Designing a minibinder for a GNAT acetyltransferase

The target is an Actinomycetes protein of the GNAT acetyltransferase family, possibly a single domain of it.

Target sequence: MRSAERQPTTGVRVVPWTGDQFGDRVDEAMAIYVAAMGYPEYTGAQRAVSARKHVAHEGFACRAALLPDDTLVGFAYGYTTAPGQWWHDLVRRALAREHNTEWLDDAFELSELHVLPEHQGAGLGREVLLSLAGSLAHRAVLLSTPDSDTRAFRMYRSLGFVDLARNYLFPGDARPFAVLGASLPLTTATAD

Starting binder, 63 residues: MSPLSDNDIEAIRVIAEHAKSDPEAKEKLEQLQDLYDAGNFDELRRELREFFRQQMGPFAEED

A model of the two together, with the target as the first chain:
Amino acid sequence: MRSAERQPTTGVRVVPWTGDQFGDRVDEAMAIYVAAMGYPEYTGAQRAVSARKHVAHEGFACRAALLPDDTLVGFAYGYTTAPGQWWHDLVRRALAREHNTEWLDDAFELSELHVLPEHQGAGLGREVLLSLAGSLAHRAVLLSTPDSDTRAFRMYRSLGFVDLARNYLFPGDARPFAVLGASLPLTTATAD
Amino acid sequence: MSPLSDNDIEAIRVIAEHAKSDPEAKEKLEQLQDLYDAGNFDELRRELREFFRQQMGPFAEED
Repeated sequence: MRSAERQPTTGVRVVPWTGDQFGDRVDEAMAIYVAAMGYPEYTGAQRAVSARKHVAHEGFACRAALLPDDTLVGFAYGYTTAPGQWWHDLVRRALAREHNTEWLDDAFELSELHVLPEHQGAGLGREVLLSLAGSLAHRAVLLSTPDSDTRAFRMYRSLGFVDLARNYLFPGDARPFAVLGASLPLTTATAD
Repeated sequence: MSPLSDNDIEAIRVIAEHAKSDPEAKEKLEQLQDLYDAGNFDELRRELREFFRQQMGPFAEED
């Protein structure tokens, strides 16, 4: 049973995980995905199937946020975006309409970034993202996020992400998304 | 006036391209065709959303 109260993040470590390490704990990671998104619990097992496929993609990179007792409280991963990947192939057409397809040429696709709800609001997601992005040699990092004035959207903008497409509707979904990209290395404007 | 959005139509084209080499994509394409032929566009859109969510996943909205 998880507490609904906000938990302190003191002592949280952000560490690199290999594909094997992520794969070994993917069910824990997807439980965080379910909790953070508020999705039905069964979606975690479905997502784990896809996440295991993602581990094998070229350029896979992952960061885990761990408590001192090794409890997983957040994670992010992605891989090199390429033709034949679902996200790549869907968003390429939206980017073409905006004359932004060159952003796909040498880019890391940030596929997941999640923090357990009780650990949100203390900058942990930002720390995980900066740690992951700091390890990358790609020219750019790309993502999609709801196209609204959310804390996440503002965080991405503060790190130098720019709009590559707006008001994008994923198949069968009425919620608009923005496709964002940032040149690497990321801006660290919040050194304060 | 199409019962499917431009993005829905483009998504089906992406599935069709993957179906050339991916049996899961091929099976999904056939299911979507059956829903279209039946005029069940609400379910067709729901199946599209669920399929791509499983393939891609939503992105984190953290902090």

The site on the target includes a helical stretch bearing Trp86, Trp87, Asp89, Leu90 and Arg93, a loop from Leu169 to Arg175, and a flank from Tyr33 to Lys53. The binder approaches with three helices and a tail.

All structures and effects here are computed, and none has been confirmed by experiment. Each mutant carries substitutions in the binder and is compared with the incumbent, the best design so far.

Problem: Is Phe52→Tyr + Gln55→Met predicted to bind more tightly or more loosely than the starting design?

Solution: More loosely, so the starting design stays. Both positions lie in helix 3. Tyr52 keeps the phenylalanine's packing against target Trp86, Leu90 and Pro171, but brings a hydroxyl to this nonpolar patch. Met55 still touches Trp86 but loses the glutamine's hydrogen bond to it. Either could be the cost.

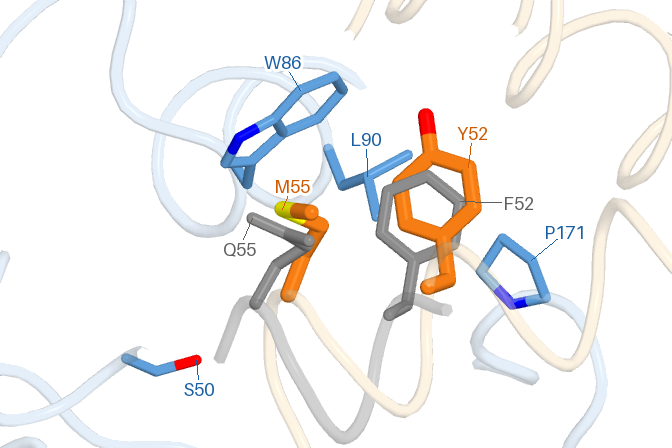
Phe52→Tyr + Gln55→Met beside target Ser50, Trp86, Leu90 and Pro171, with old side chains gray, new ones orange and target residues blue. Here and below, any dashes link polar atoms that lie close in one sampled model; the description keeps to bonds found in a majority of the models.

Problem: Does Leu48→Lys + Phe52→Asp help or harm predicted binding?

Solution: It harms it badly. These helix 3 residues both rest on target Pro171 in the incumbent, whereas the mutant cannot be placed reliably. Charged groups are probably poor replacements because burying them strips away their water.

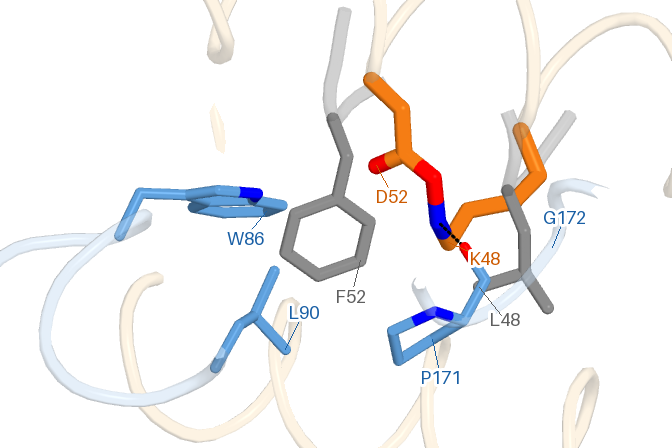
Leu48→Lys + Phe52→Asp with target Trp86, Leu90, Pro171 and Gly172.

Problem: Would Phe52→Met + Ala60→Arg be expected to raise or lower binding?

Solution: Raise it, most likely, and this mutant becomes the incumbent. Met52 retains target Trp86, Leu90 and Pro171 and adds Gly172, perhaps because a flexible nonpolar chain fits more closely than a ring. In the tail, Arg60 grazes target Arg175, where alanine had no stable partner. The binder also shifts, and its Asn7 trades a hydrogen bond to the backbone of target Leu169 for bonds to Gly172 and Asp173. The credit cannot be divided.

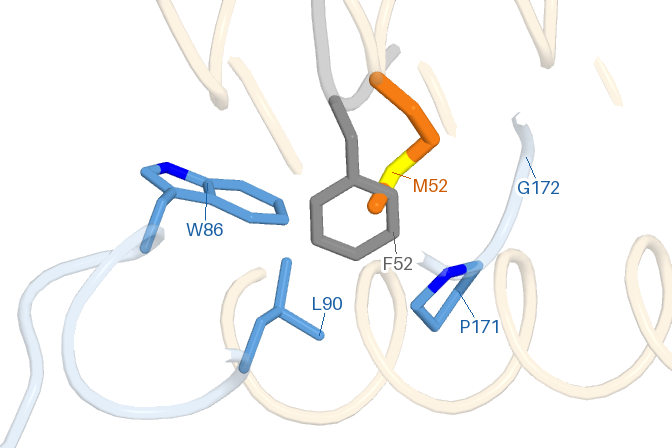
Phe52→Met with target Trp86, Leu90, Pro171 and Gly172.

Problem: Judge Glu10→Gly + Arg53→Met: does predicted binding drop?

Solution: Yes, steeply. Glu10, in helix 1, forms a salt bridge with target Arg93 and leans on Pro171. Glycine gives up both and may also loosen the helix. In helix 3, Met53 loses the arginine's faint contact with target Asp173. The salt bridge is the likelier loss, though it is not tested alone.

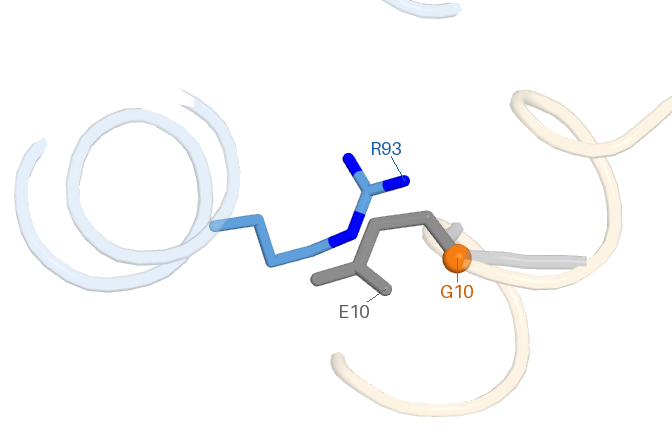
Glu10→Gly near target Arg93, with the old binder overlaid on the new pose.

Problem: Should His18→Tyr + Pro58→Leu make the modelled complex tighter or looser?

Solution: Tighter, and both substitutions are carried forward. In helix 1, Tyr18 keeps the histidine's hydrogen bond to target Asp89 and adds bonds to the backbone of Gly84, Gln85 and Trp86. In the tail, Pro58 only brushes target Tyr33 and Phe177, whereas leucine settles against Phe170, Asp173 and Phe177. Leucine also hydrogen-bonds through its backbone to target Arg175. Both changes plausibly contribute.

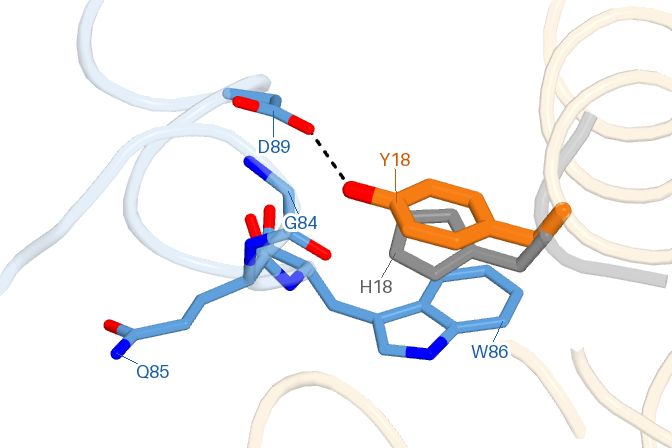
His18→Tyr with target Gly84, Gln85, Trp86 and Asp89.

Problem: Plainly put, is Asn7→Tyr + Arg60→Val predicted to help or harm?

Solution: To harm. The small amide of Asn7, in helix 1, suits the exposed backbone of target Phe170, Gly172 and Asp173. Tyrosine instead lies against Leu169 and Ala174, keeping only a backbone link to Gly172. Val60 holds on to target Tyr39 but loses the arginine's contacts with Met37 and Arg175, and the binder moves.

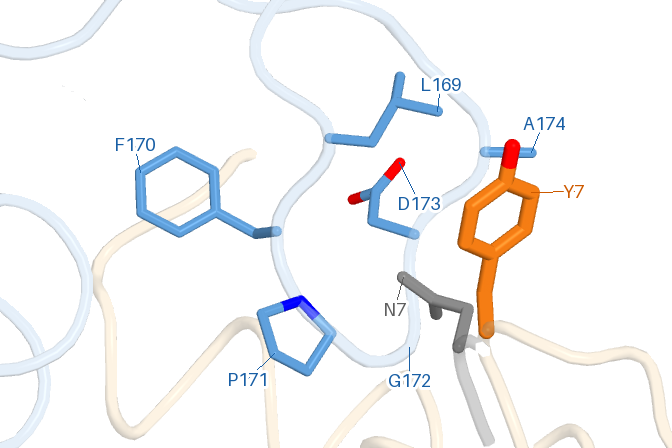
Asn7→Tyr along the target loop from Leu169 to Ala174.

Problem: Is Ile15→Asp + Arg60→Glu likely to raise or lower modelled binding?

Solution: Lower it, by a wide margin. Ile15, in helix 1, covers part of target Trp86, while Arg60 lies along Met37 and Tyr39. With acids at both positions, no trustworthy arrangement emerges. A carboxylate against the tryptophan ring is a reasonable suspect, but the charge reversal in the tail may matter too.

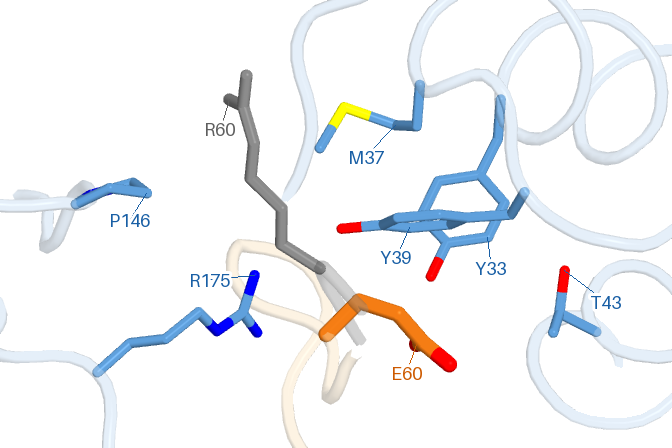
Arg60→Glu among target Tyr33, Met37, Tyr39, Thr43, Pro146 and Arg175.

Problem: Consider Tyr18→Ala + Gln55→Met: does computed binding fall?

Solution: Yes, it falls a long way. Ala18 still touches target Trp86 but cannot hydrogen-bond to Asp89 or the backbone from Gly84 to Trp86. Met55 lies against Trp86 as glutamine does. The contacts point to position 18, although Gln55→Met has now appeared in two weaker mutants.

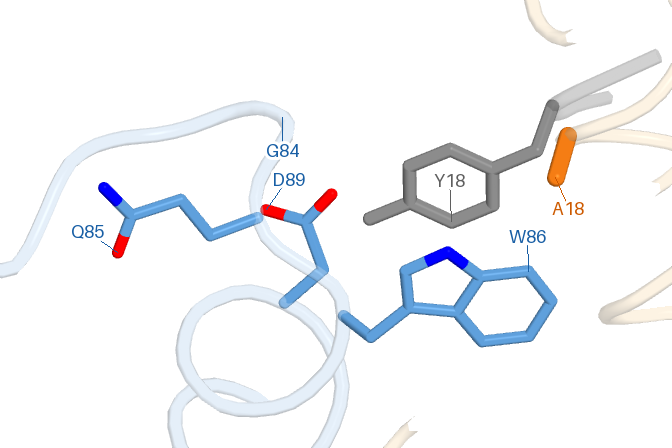
Tyr18→Ala with target Gly84, Gln85, Trp86 and Asp89.

Problem: Would you expect Asn7→Gln + Phe59→Met to bind more tightly or more loosely?

Solution: Neither; it is predicted to bind about as well, and the incumbent stays. Gln7 preserves the amide and its hydrogen bonds to the backbone of target Phe170 and Asp173. In the tail, Met59 exchanges the phenylalanine's contacts with target Tyr39 and Thr43 for Met37, Pro146 and Arg175, apparently an even trade.

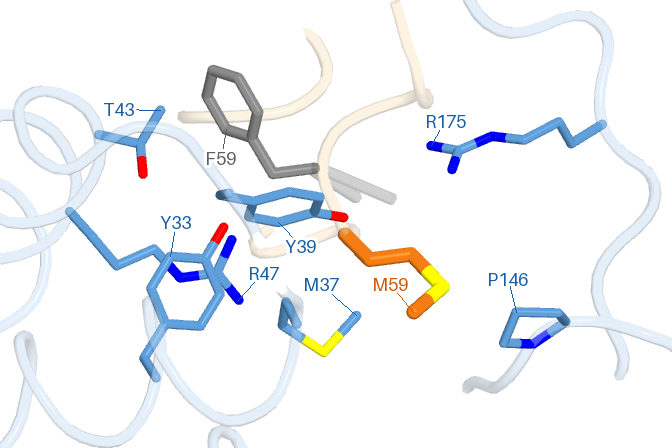
Phe59→Met among target Met37, Tyr39, Thr43, Pro146 and Arg175.

Problem: In the prediction, does Val14→Thr + Asp22→Ser help or harm binding?

Solution: Neither, really, so it is not adopted. Val14, in helix 1, sits against target Trp86, Leu90 and Pro171. The similarly shaped threonine keeps Trp86 and gains a hydrogen bond to Arg93, which may offset the lost packing. Asp22, in a binder loop, scarcely reaches Trp86, so serine has little to lose.

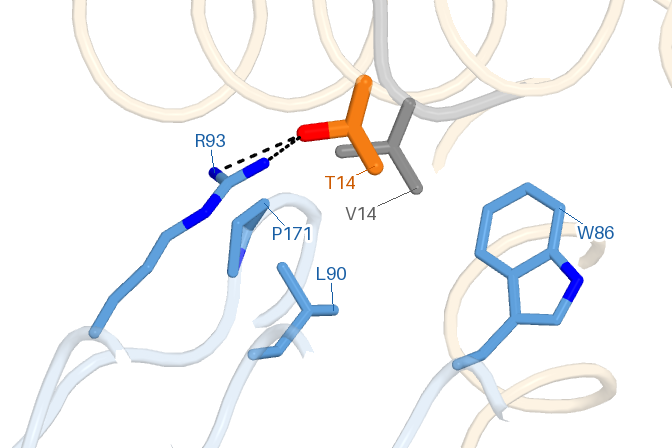
Val14→Thr with target Trp86, Leu90, Arg93 and Pro171.

Problem: Would Ala11→Val + Leu58→Tyr be expected to push binding up or down?

Solution: Down, and sharply. Val11, in helix 1, meets target Pro171 just as alanine does. Tyr58 keeps target Phe177 but loses Phe170, Asp173 and Arg175, while binder Met52 comes away from Pro171 and Gly172. Extra bulk at either position may stop the binder from seating closely.

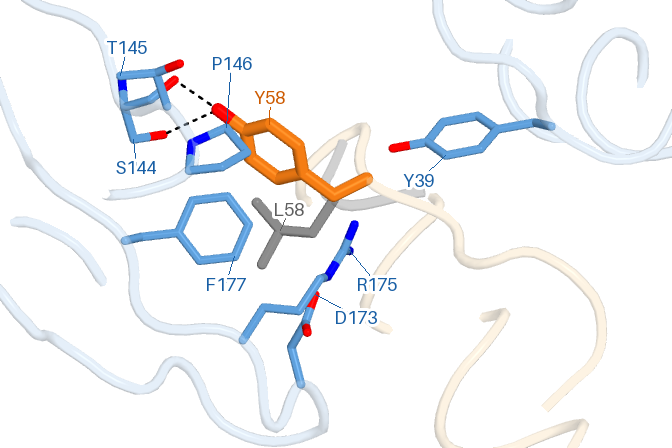
Leu58→Tyr near target Tyr39, Pro146, Asp173, Arg175 and Phe177.

Problem: Assess Glu10→Leu + Gly57→Pro: does modelled binding decline?

Solution: Yes, greatly. Leu10 keeps the contact with target Pro171 but cannot pair with Arg93. Gly57, just after helix 3, only skims target Arg47. Proline there reaches Trp87 and Ser111, yet its rigid ring may redirect the tail, since binder Leu58 leaves target Phe170.

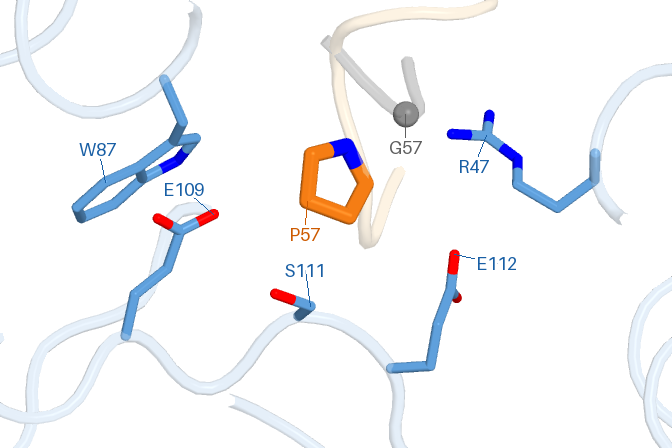
Gly57→Pro near target Arg47, Trp87, Glu109, Ser111 and Glu112.

Problem: Is the predicted grip of Tyr18→Phe + Arg53→Met tighter or looser than the incumbent's?

Solution: Looser. Phe18 lies against target Gly84, Gln85, Trp86 and Asp89, but without the hydroxyl the hydrogen bonds disappear. Met53 gives up the salt bridge that binder Arg53 now makes with target Asp173, while escaping the like charge of Arg175. Nonpolar contact seems not to repay these polar losses.

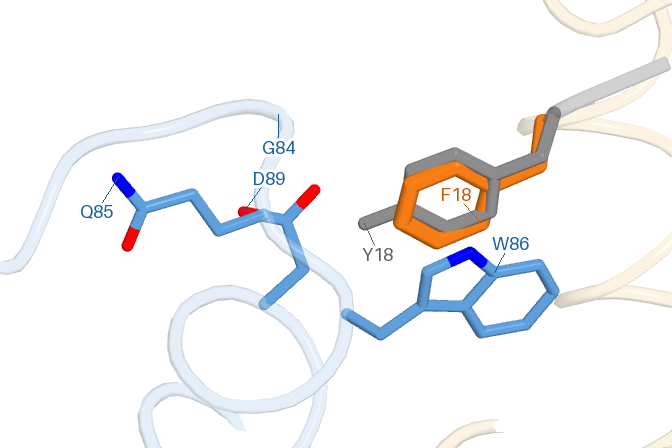
Tyr18→Phe with target Gly84, Gln85, Trp86 and Asp89.

Problem: Is Ala11→Phe + Met56→Arg a help or a harm to computed binding?

Solution: A serious harm. Met56, at the end of helix 3, nestles among target Trp86, Trp87, Leu90 and Phe170, a greasy pocket ill suited to a charge. Arginine keeps only Phe170 of these and turns toward Phe177. Phe11 adds target Trp86 to alanine's Pro171 contact, but the binder shifts and its Val14 loses Pro171, suggesting crowding.

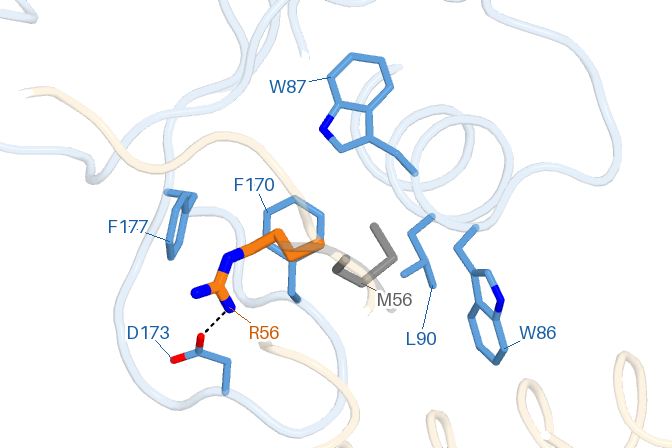
Met56→Arg with target Trp86, Trp87, Leu90, Phe170, Asp173 and Phe177.

Problem: Should Gln55→Lys + Phe59→Gly raise or lower predicted binding?

Solution: Raise it, most likely, and the mutant takes over as incumbent. Lys55 stays against target Trp86, despite approaching the like charge of target Lys53. Gly59 gives up target Tyr39 and Thr43 and makes a backbone hydrogen bond to Arg175. The binder shifts, and its Arg60 gains a hydrogen bond to target Tyr42. A more flexible tail may settle better, but the contacts do not clearly explain the gain.

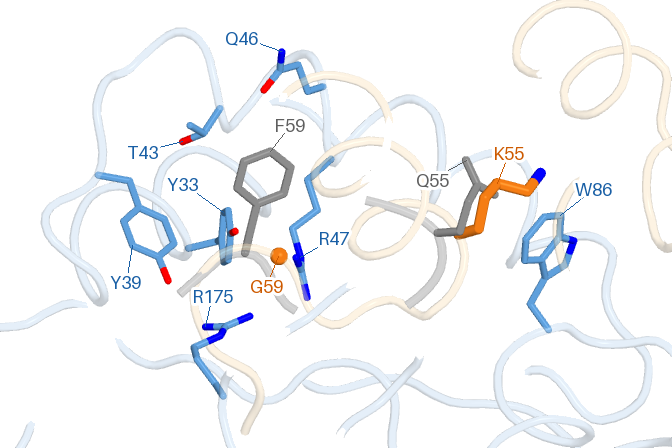
Gln55→Lys + Phe59→Gly near target Tyr39, Thr43, Arg47, Trp86 and Arg175.

This mutant is the best overall. It carries His18→Tyr + Phe52→Met + Gln55→Lys + Pro58→Leu + Phe59→Gly + Ala60→Arg, and is predicted to bind far better than the starting design, with a confidently modelled interface.

Final binder: MSPLSDNDIEAIRVIAEYAKSDPEAKEKLEQLQDLYDAGNFDELRRELREFMRQKMGLGREED

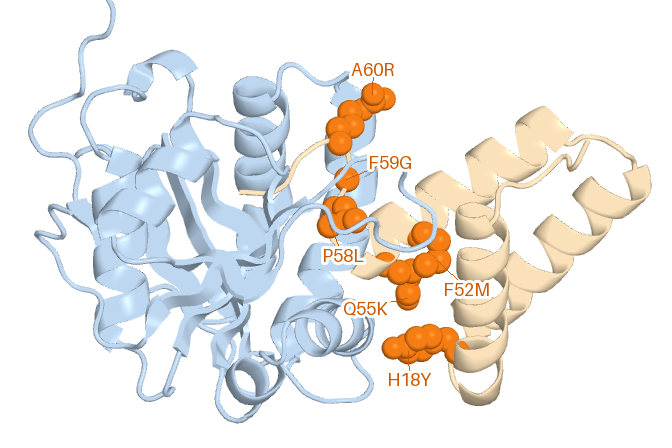
The final complex, with the target pale blue, the binder pale orange and side chains that differ from the start as orange spheres.

What does this target want? Because substitutions come in pairs, preferences at single positions are inferences. The predictions favor nonpolar cover over target Trp86, Leu90, Phe170 and Pro171, supplied by binder Ala11, Val14, Ile15, Met52 and Met56, with Leu58 extending it to target Phe177.

Around that core they favor matched polar groups on the binder: an amide at 7 for the target's loop backbone, glutamate at 10 for target Arg93, tyrosine at 18 for target Asp89 and the nearby backbone, and arginine at 53 for target Asp173. In the tail, they favor glycine at 57 and 59 and arginine at 60, beside target Tyr39 and Tyr42. Threonine at 14 and glutamine at 7 appear tolerated.

The predictions disfavor charges at binder positions 15, 48, 52 and 56, larger side chains at 11, tyrosine at 7 or 58, proline at 57, and removal of the polar groups at 10, 18 and 53.